User: How does a small helical binder grip a surface where exposed hydrophobic side chains lie among acidic ones? It has to cover the former without stranding the charges. My target is TsaE, a tRNA threonylcarbamoyladenosine biosynthesis protein from Eubacteriaceae.

Target sequence: MIEKKWESASPEQTLAIGQKIGQALQGASGLIFLTGDLGAGKTKLTQGIVSGLGIDADVTSPTFALINEYGPDAAAVHMDLYRLEDYEELQEIGFEDYLDDGRLILCEWPDLLEDEGFAPILRIDLRRDDAKGETARRITALCEDDSAAERIAAIENKNA

Starting 63-residue minibinder: QSDSYYVSLLFRAVRAARRSGRDVAETALAAYEEIVENNPDLSPELLARLRRVLYLIERNAPR

Predicted starting complex, target first:
Amino acid sequence: MIEKKWESASPEQTLAIGQKIGQALQGASGLIFLTGDLGAGKTKLTQGIVSGLGIDADVTSPTFALINEYGPDAAAVHMDLYRLEDYEELQEIGFEDYLDDGRLILCEWPDLLEDEGFAPILRIDLRRDDAKGETARRITALCEDDSAAERIAAIENKNA
Amino acid sequence: QSDSYYVSLLFRAVRAARRSGRDVAETALAAYEEIVENNPDLSPELLARLRRVLYLIERNAPR
């Protein structure tokens, strides 16, 4: 188990932290679970991750689109499961195919996947840190997956 | 082409609609109609799945 923690004072710092994570995940496949406070900056972090993967894309929240594909051949897939009612609906929109095809899937509101027993290669939690300011955030990355552990261990804990 | 490829086409249309400010549900429906027109041999099961995906898109769309 590898744990990394950051404090972010701004959306720009959140983006930069995401870039470090994305750089570490270049070439990886599997699930990334994104959790945390509503409005804490999960989309900004995802923009950083997608950028760090080397994908030039305009990352937007998938809340109302369900799925956003980024990069050639959907190299990164960004999902929001909040409004899905059960796993069958997740199957209908193609989740298992993205996973079987070796895509990197960034999943917001992953409860349905956790309930079905899916394990992520990385869990990222974003929380407001209002005591330190309106734009202050705490970001925690937890890796319990042996295949990703070396990648995550190499990430520096401080904002650059 | 796999069944999920056609599902992916619907989501690509939705993403394009959101980027351009077009109506998401209308754009997804238009993409579905184009898929059907250009692929007359799709199974009834795939067509039903695409309609269910359209429903999920509409239910999830703003407004």

Advisor: We can compare each candidate with the parent, meaning the best design so far. All structures and effects here come from computation, not experiment.

User: Before I put L56V/R59N on the order sheet, tell me: does it hurt predicted binding?

Advisor: Both positions are in binder helix 3, with unknown partners because the starting design has no reliable placement on the target. Yes, predicted binding suffers. The candidate cannot be placed either, so contacts offer no explanation.

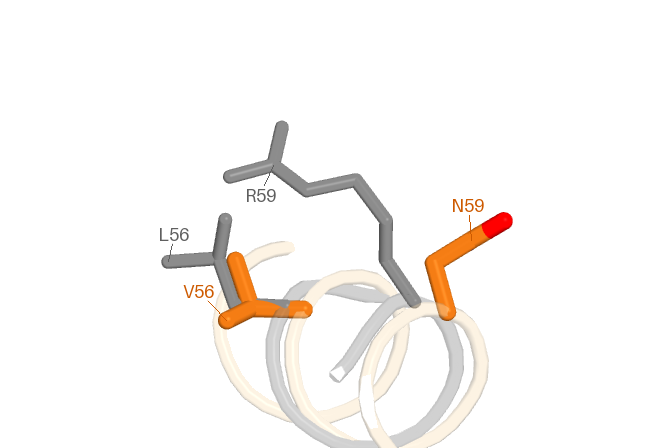
L56V/R59N, with the old binder overlaid on the new pose, old side chains gray and new ones orange; target residues, blue in close-ups, are too distant to appear. The close-ups each come from a single predicted structure, whose polar contacts are dashed; only those that persist from model to model count as bonds in the text.

User: Would F11W/R18L/R59K, changing helices 1 and 3, be expected to bind less well than the parent?

Advisor: Yes, it is predicted to bind less well. Its position remains uncertain, and the three effects cannot be separated.

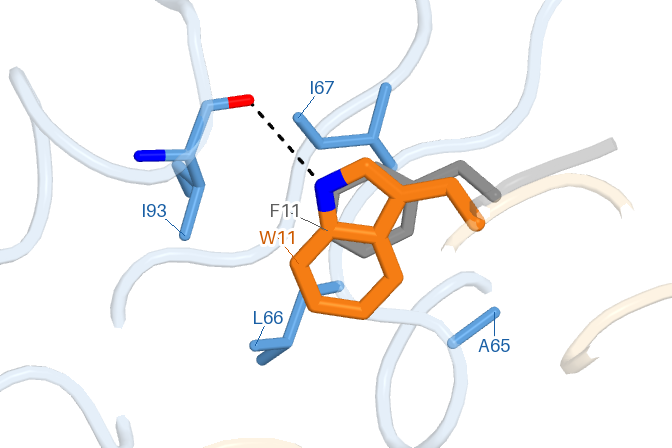
F11W with target A65, L66, I67 and I93.

User: Is the binder improved by S4L/F11W/R59M, in the same two helices?

Advisor: It appears not; modelled binding worsens. This added hydrophobicity produces no dependable binding mode.

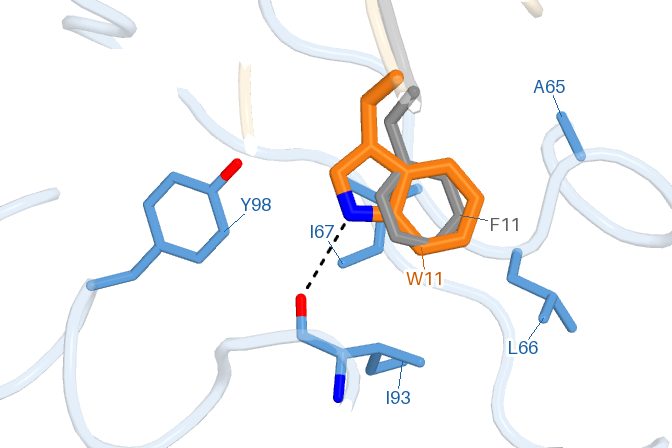
F11W with target A65, L66, I67, I93 and Y98.

User: Would you expect R59K alone to loosen the binder's hold?

Advisor: Yes, the predicted hold loosens. Lysine keeps the charge, so arginine's reach or hydrogen bonding may matter, though there is no trustworthy geometry to check.

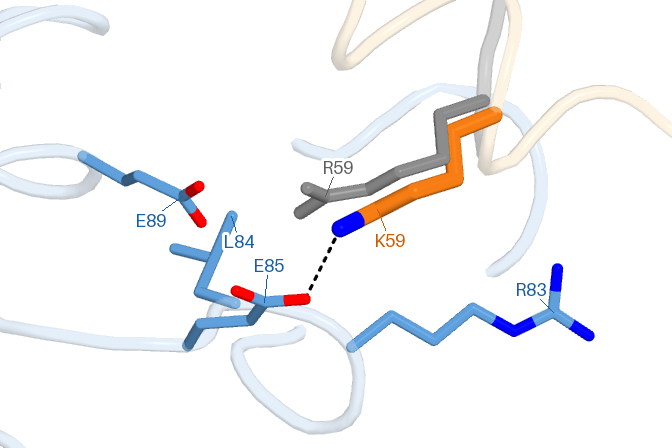
R59K with target R83, L84, E85 and E89.

User: Would ordering R18S, in helix 1, give me a better binder, going by the predictions?

Advisor: No, an equivalent one is expected, still without a settled position. The starting design remains the parent.

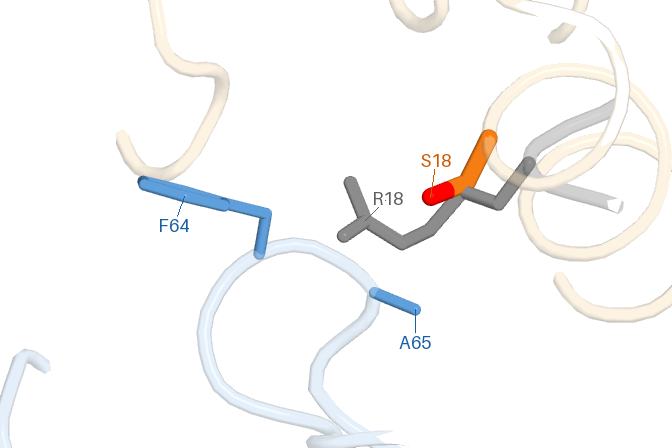
R18S with target F64 and A65.

User: Before I order R12Y/R49K, in helices 1 and 3, is it expected to hurt binding?

Advisor: Yes, computed binding suffers, with no reliable contacts to say why.

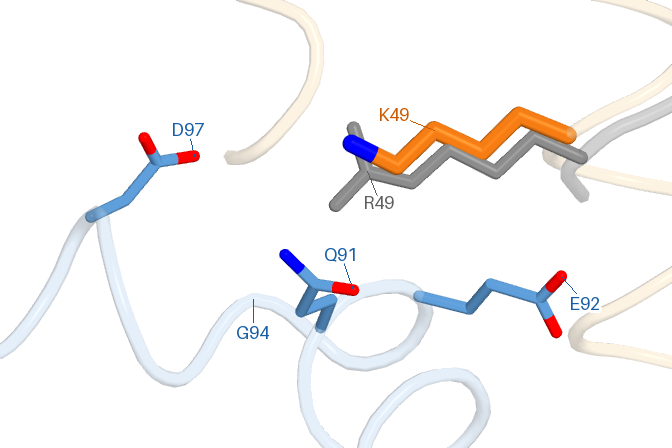
R49K with target Q91, E92, G94 and D97.

User: Would S4F be expected to bind less well than the parent?

Advisor: Binder S4 sits early in helix 1, with no established partner. No, the candidate is predicted to bind better, and it becomes the parent. The binder now has a defined placement, with F4 against target G94, D97 and Y98. The ring probably supplies an anchor that serine is too small to offer, since glycine leaves room beside the tyrosine.

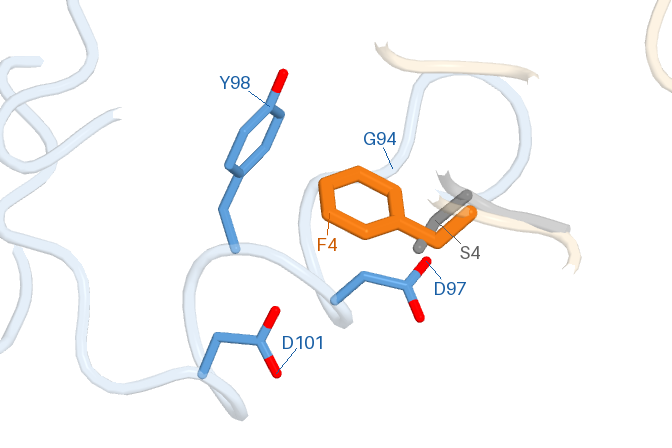
S4F with target G94, D97, Y98 and D101.

User: Is this binder improved by S8T/V14E/L56M?

Advisor: In helix 1, S8 grazes target E69 and Y98, and V14 rests on target A65; in helix 3, L56 meets target E89. It appears not; predicted binding worsens greatly, and the defined placement is lost. Putting a carboxylate against alanine on an acidic surface could be costly, but V14E is not tested alone.

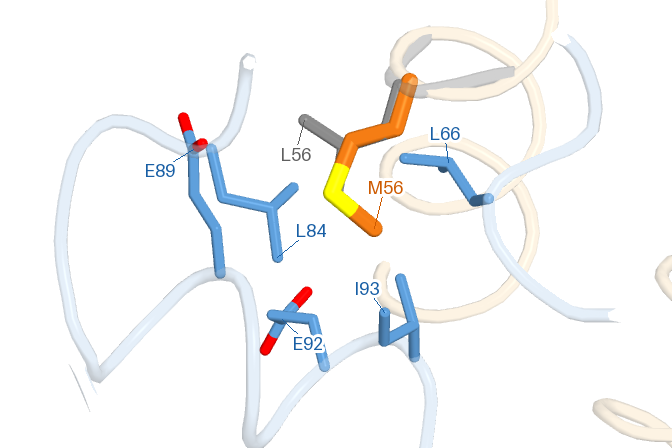
L56M, overlaid on the earlier design's pose, with target L66, L84, E89, E92 and I93.

User: Would you expect R59Q to loosen the hold?

Advisor: Binder R59 forms salt bridges with target E85 and E89 and hydrogen-bonds to the backbone of target R83. Yes, the modelled hold loosens, and the placement becomes uncertain. Glutamine cannot form salt bridges, but lysine also falls short here, so the site probably favors arginine's shape as well as its charge.

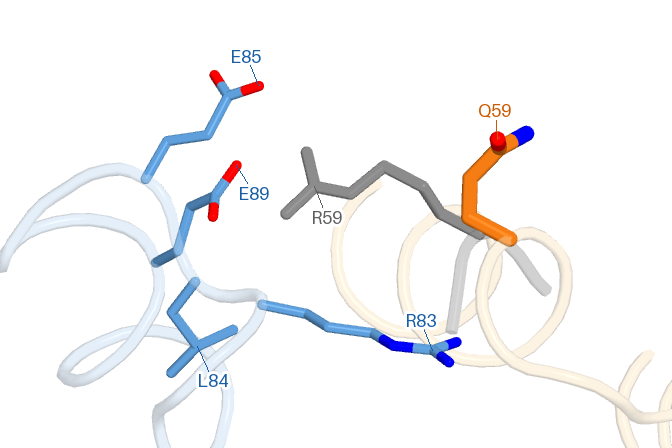
R59Q with target R83, L84, E85 and E89.

User: Would ordering S8F/R49K be expected to give me a better binder?

Advisor: Binder S8 only brushes the target, whereas R49 pairs with target D97 and hydrogen-bonds to the backbone of Q91 and E92. No, a much worse binder is predicted, with no clear binding mode. Lysine may not reproduce arginine's network, or phenylalanine may crowd the interface.

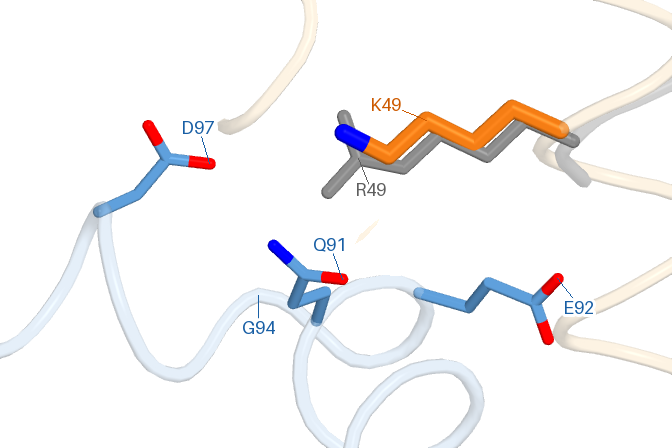
R49K with target Q91, E92, G94 and D97.

User: Before F11W/I57L goes on the order sheet, does it hurt modelled binding?

Advisor: Binder F11 lies on target L66, I67 and I93, while I57, in helix 3, skims L66. Yes, predicted binding suffers. W11 keeps those partners and adds a hydrogen bond to the I93 backbone, L57 meets target A65, and binder R18 bonds to the target's S61 backbone. However, binder V7, R12 and R15 lose interactions with target I93, E69 and D58, respectively. The larger ring may displace helix 1, although I57L could contribute.

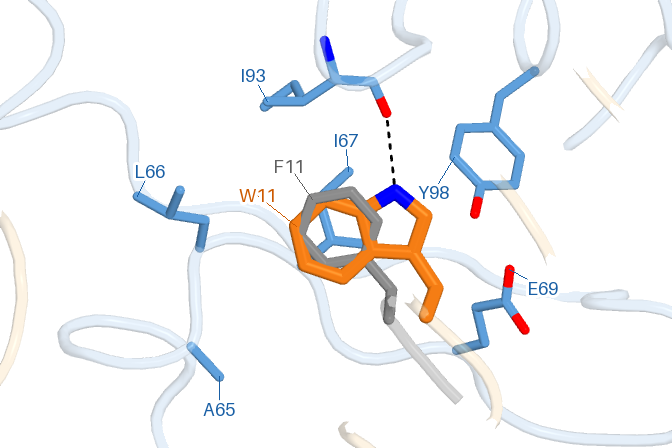
F11W with target L66, I67, E69 and I93.

User: Would S8Q/R15K be expected to bind less well than the parent?

Advisor: Along helix 1, S8 scarcely reaches target E69 and Y98, while R15 leans on target Y70 and bonds to the D58 backbone. No, it is predicted to bind far better, and both substitutions carry forward. Q8 hydrogen-bonds to target E69, K15 bonds to that residue's backbone, and binder V53 gains contact with target E92. Glutamine's longer polar reach and lysine's new partner plausibly secure the helix around E69, but the credit belongs to the pair.

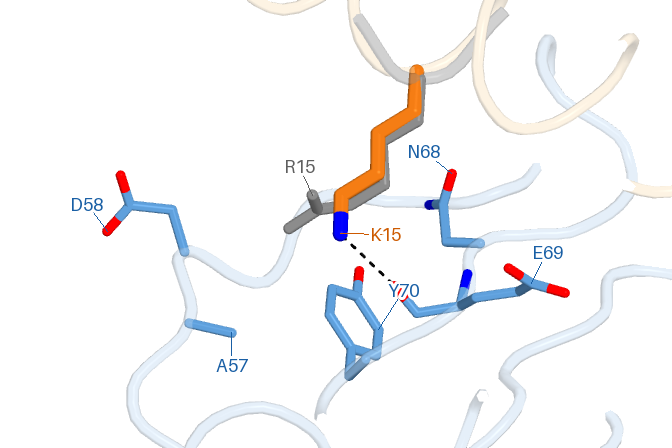
R15K with target D58, N68, E69 and Y70.

User: Is the binder improved by F11L/N60Q/A61G?

Advisor: Binder F11 covers target L66, I67 and I93. N60, in helix 3, bonds to the backbone of target T63 and F64, and A61, in the following loop, grazes F64. It appears not; computed binding worsens sharply. L11 only skims its patch, Q60 loses those bonds, G61 makes only glancing contact, and binder P62 leaves target F64. Thinner packing and a more flexible tail may both contribute.

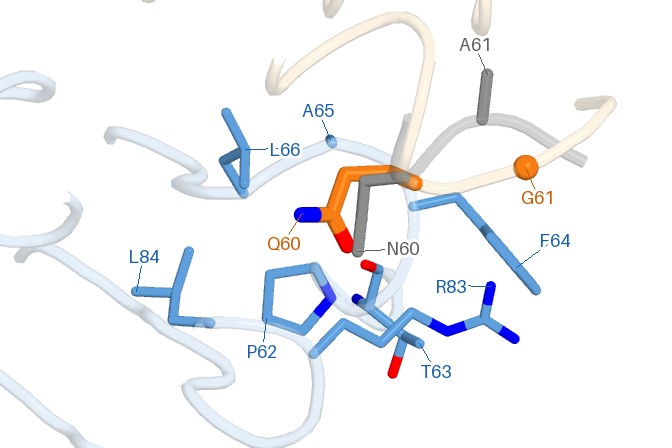
N60Q/A61G with target T63, F64, L66 and R83.

User: Would you expect R18V/R19E/N60Y to loosen the hold?

Advisor: In helix 1, R18 rests on target A65 and R19 brushes target D58. Binder N60 contacts target F64 and L66 besides making its backbone bonds. No, the predicted hold tightens, making this the parent. Y60 gives up the T63 and F64 bonds for ones to the backbone of target D80 and R83, and lies against F64, L66, D80 and R83. Binder R59 gains contact with R83 but loses its E85 salt bridge. V18 and E19 touch only lightly, so tyrosine is the likeliest contributor, though it is not isolated.

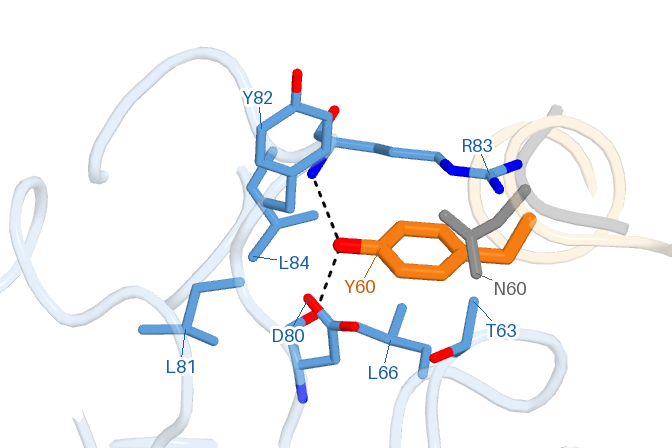
N60Y with target T63, L66, D80 and R83.

User: Would ordering R52M/Y60F give me a better binder, as modelled?

Advisor: In helix 3, R52 forms a salt bridge with target E92, and Y60 bonds to the backbone of target D80 and R83. No, a far worse binder is expected. M52 touches E92 without pairing charges, and F60 retains only contact with R83. The tyrosine hydroxyl probably holds the ring in place, but the lost salt bridge may matter too.

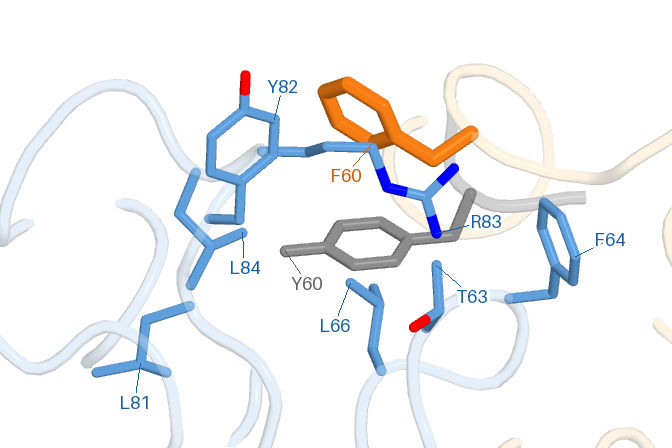
Y60F with target F64, L66, Y82 and R83.

User: Before I order L56I/R63P, does it hurt computed binding?

Advisor: Binder L56 lies against target E89, and the terminal R63 has no lasting partner. No, it actually helps in the prediction, and this becomes the parent. I56 reaches target I93 as well as E89, and P63 grazes target F64. Binder R59 regains its E85 salt bridge, and Y60 adds a bond to the target's L84 backbone. Isoleucine's branching may seat helix 3 better, though proline could also help by restraining the tail.

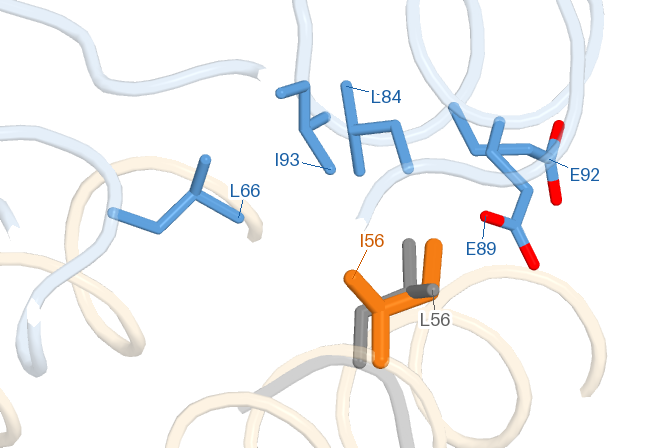
L56I with target L66, L84, E89, E92 and I93.

User: Would Q8Y/K15I/P62F be expected to bind less well than the parent?

Advisor: Binder Q8 and K15 hydrogen-bond to target E69, K15 also lies along target N68 and Y70, and the binder's loop residue P62 rests on target F64. Yes, it is predicted to bind far less well, with no dependable placement. Disrupting the bonds to E69 is a plausible cause, inseparable from the loop change.

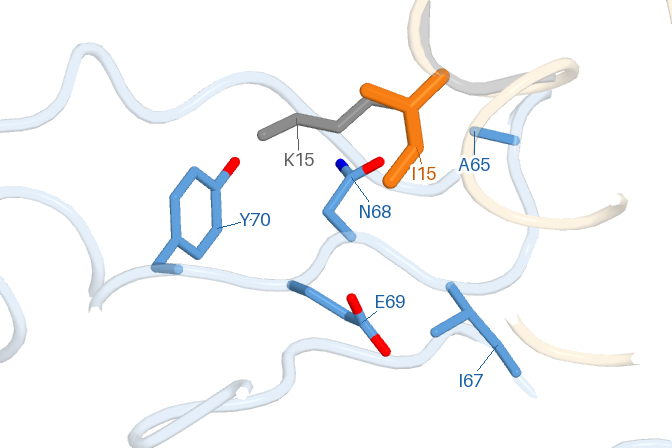
K15I, overlaid on the earlier design's pose, with target N68, E69 and Y70.

User: Is the binder improved by F4I/Y60W?

Advisor: Binder F4 covers target G94, D97 and Y98, and Y60 bonds to the backbone of target D80, R83 and L84. It appears not; modelled binding worsens greatly. I4 misses Y98, W60 stays in contact but loses those side-chain hydrogen bonds, and binder Q8 releases target E69. Hydrophobic bulk seems insufficient without matching shape and polar groups, though either substitution could dominate.

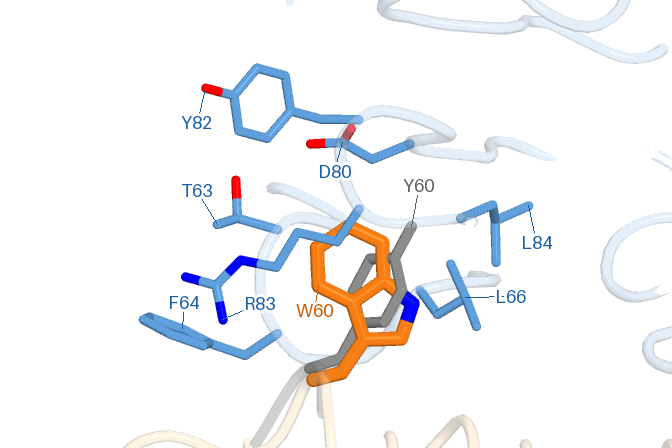
Y60W with target L66, D80, Y82, R83 and L84.

User: Which design comes out best overall?

Advisor: The one carrying S4F/S8Q/R15K/R18V/R19E/L56I/N60Y/R63P. It has a confidently modelled interface and is predicted to bind far better than the start.

Final sequence: QSDFYYVQLLFRAVKAAVESGRDVAETALAAYEEIVENNPDLSPELLARLRRVLYIIERYAPP

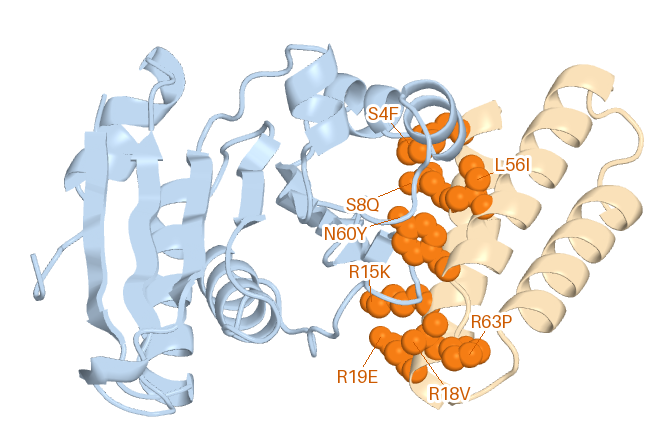
The final complex, with the target pale blue, the binder pale orange and side chains that differ from the start as orange spheres.

User: What does this target want from a binder?

Advisor: The predictions favor a fitted hydrophobic center bordered by polar partners. On binder helix 1, that means phenylalanine at 4 against target G94 and Y98, the only gain traced to a single substitution, and phenylalanine at 11 over target L66, I67 and I93. Valines at 7, 14 and 18 fill in nearby, while Q8, R12 and K15 engage target E69.

On helix 3, they favor arginines at 49, 52 and 59 facing target D97, E92 and the E85 and E89 pair, respectively. Isoleucine at 56 reaches target I93, and tyrosine at 60 combines packing with hydrogen bonds to the target backbone at D80, R83 and L84. Just beyond, binder P62 covers target F64.

They argue most directly against replacing binder R59, even with lysine. With less certainty, because the substitutions come in groups, they disfavor resizing F11, charging position 14, placing threonine or an aromatic at 8, replacing R49 or R52, and exchanging Y60 for a ring without its hydroxyl.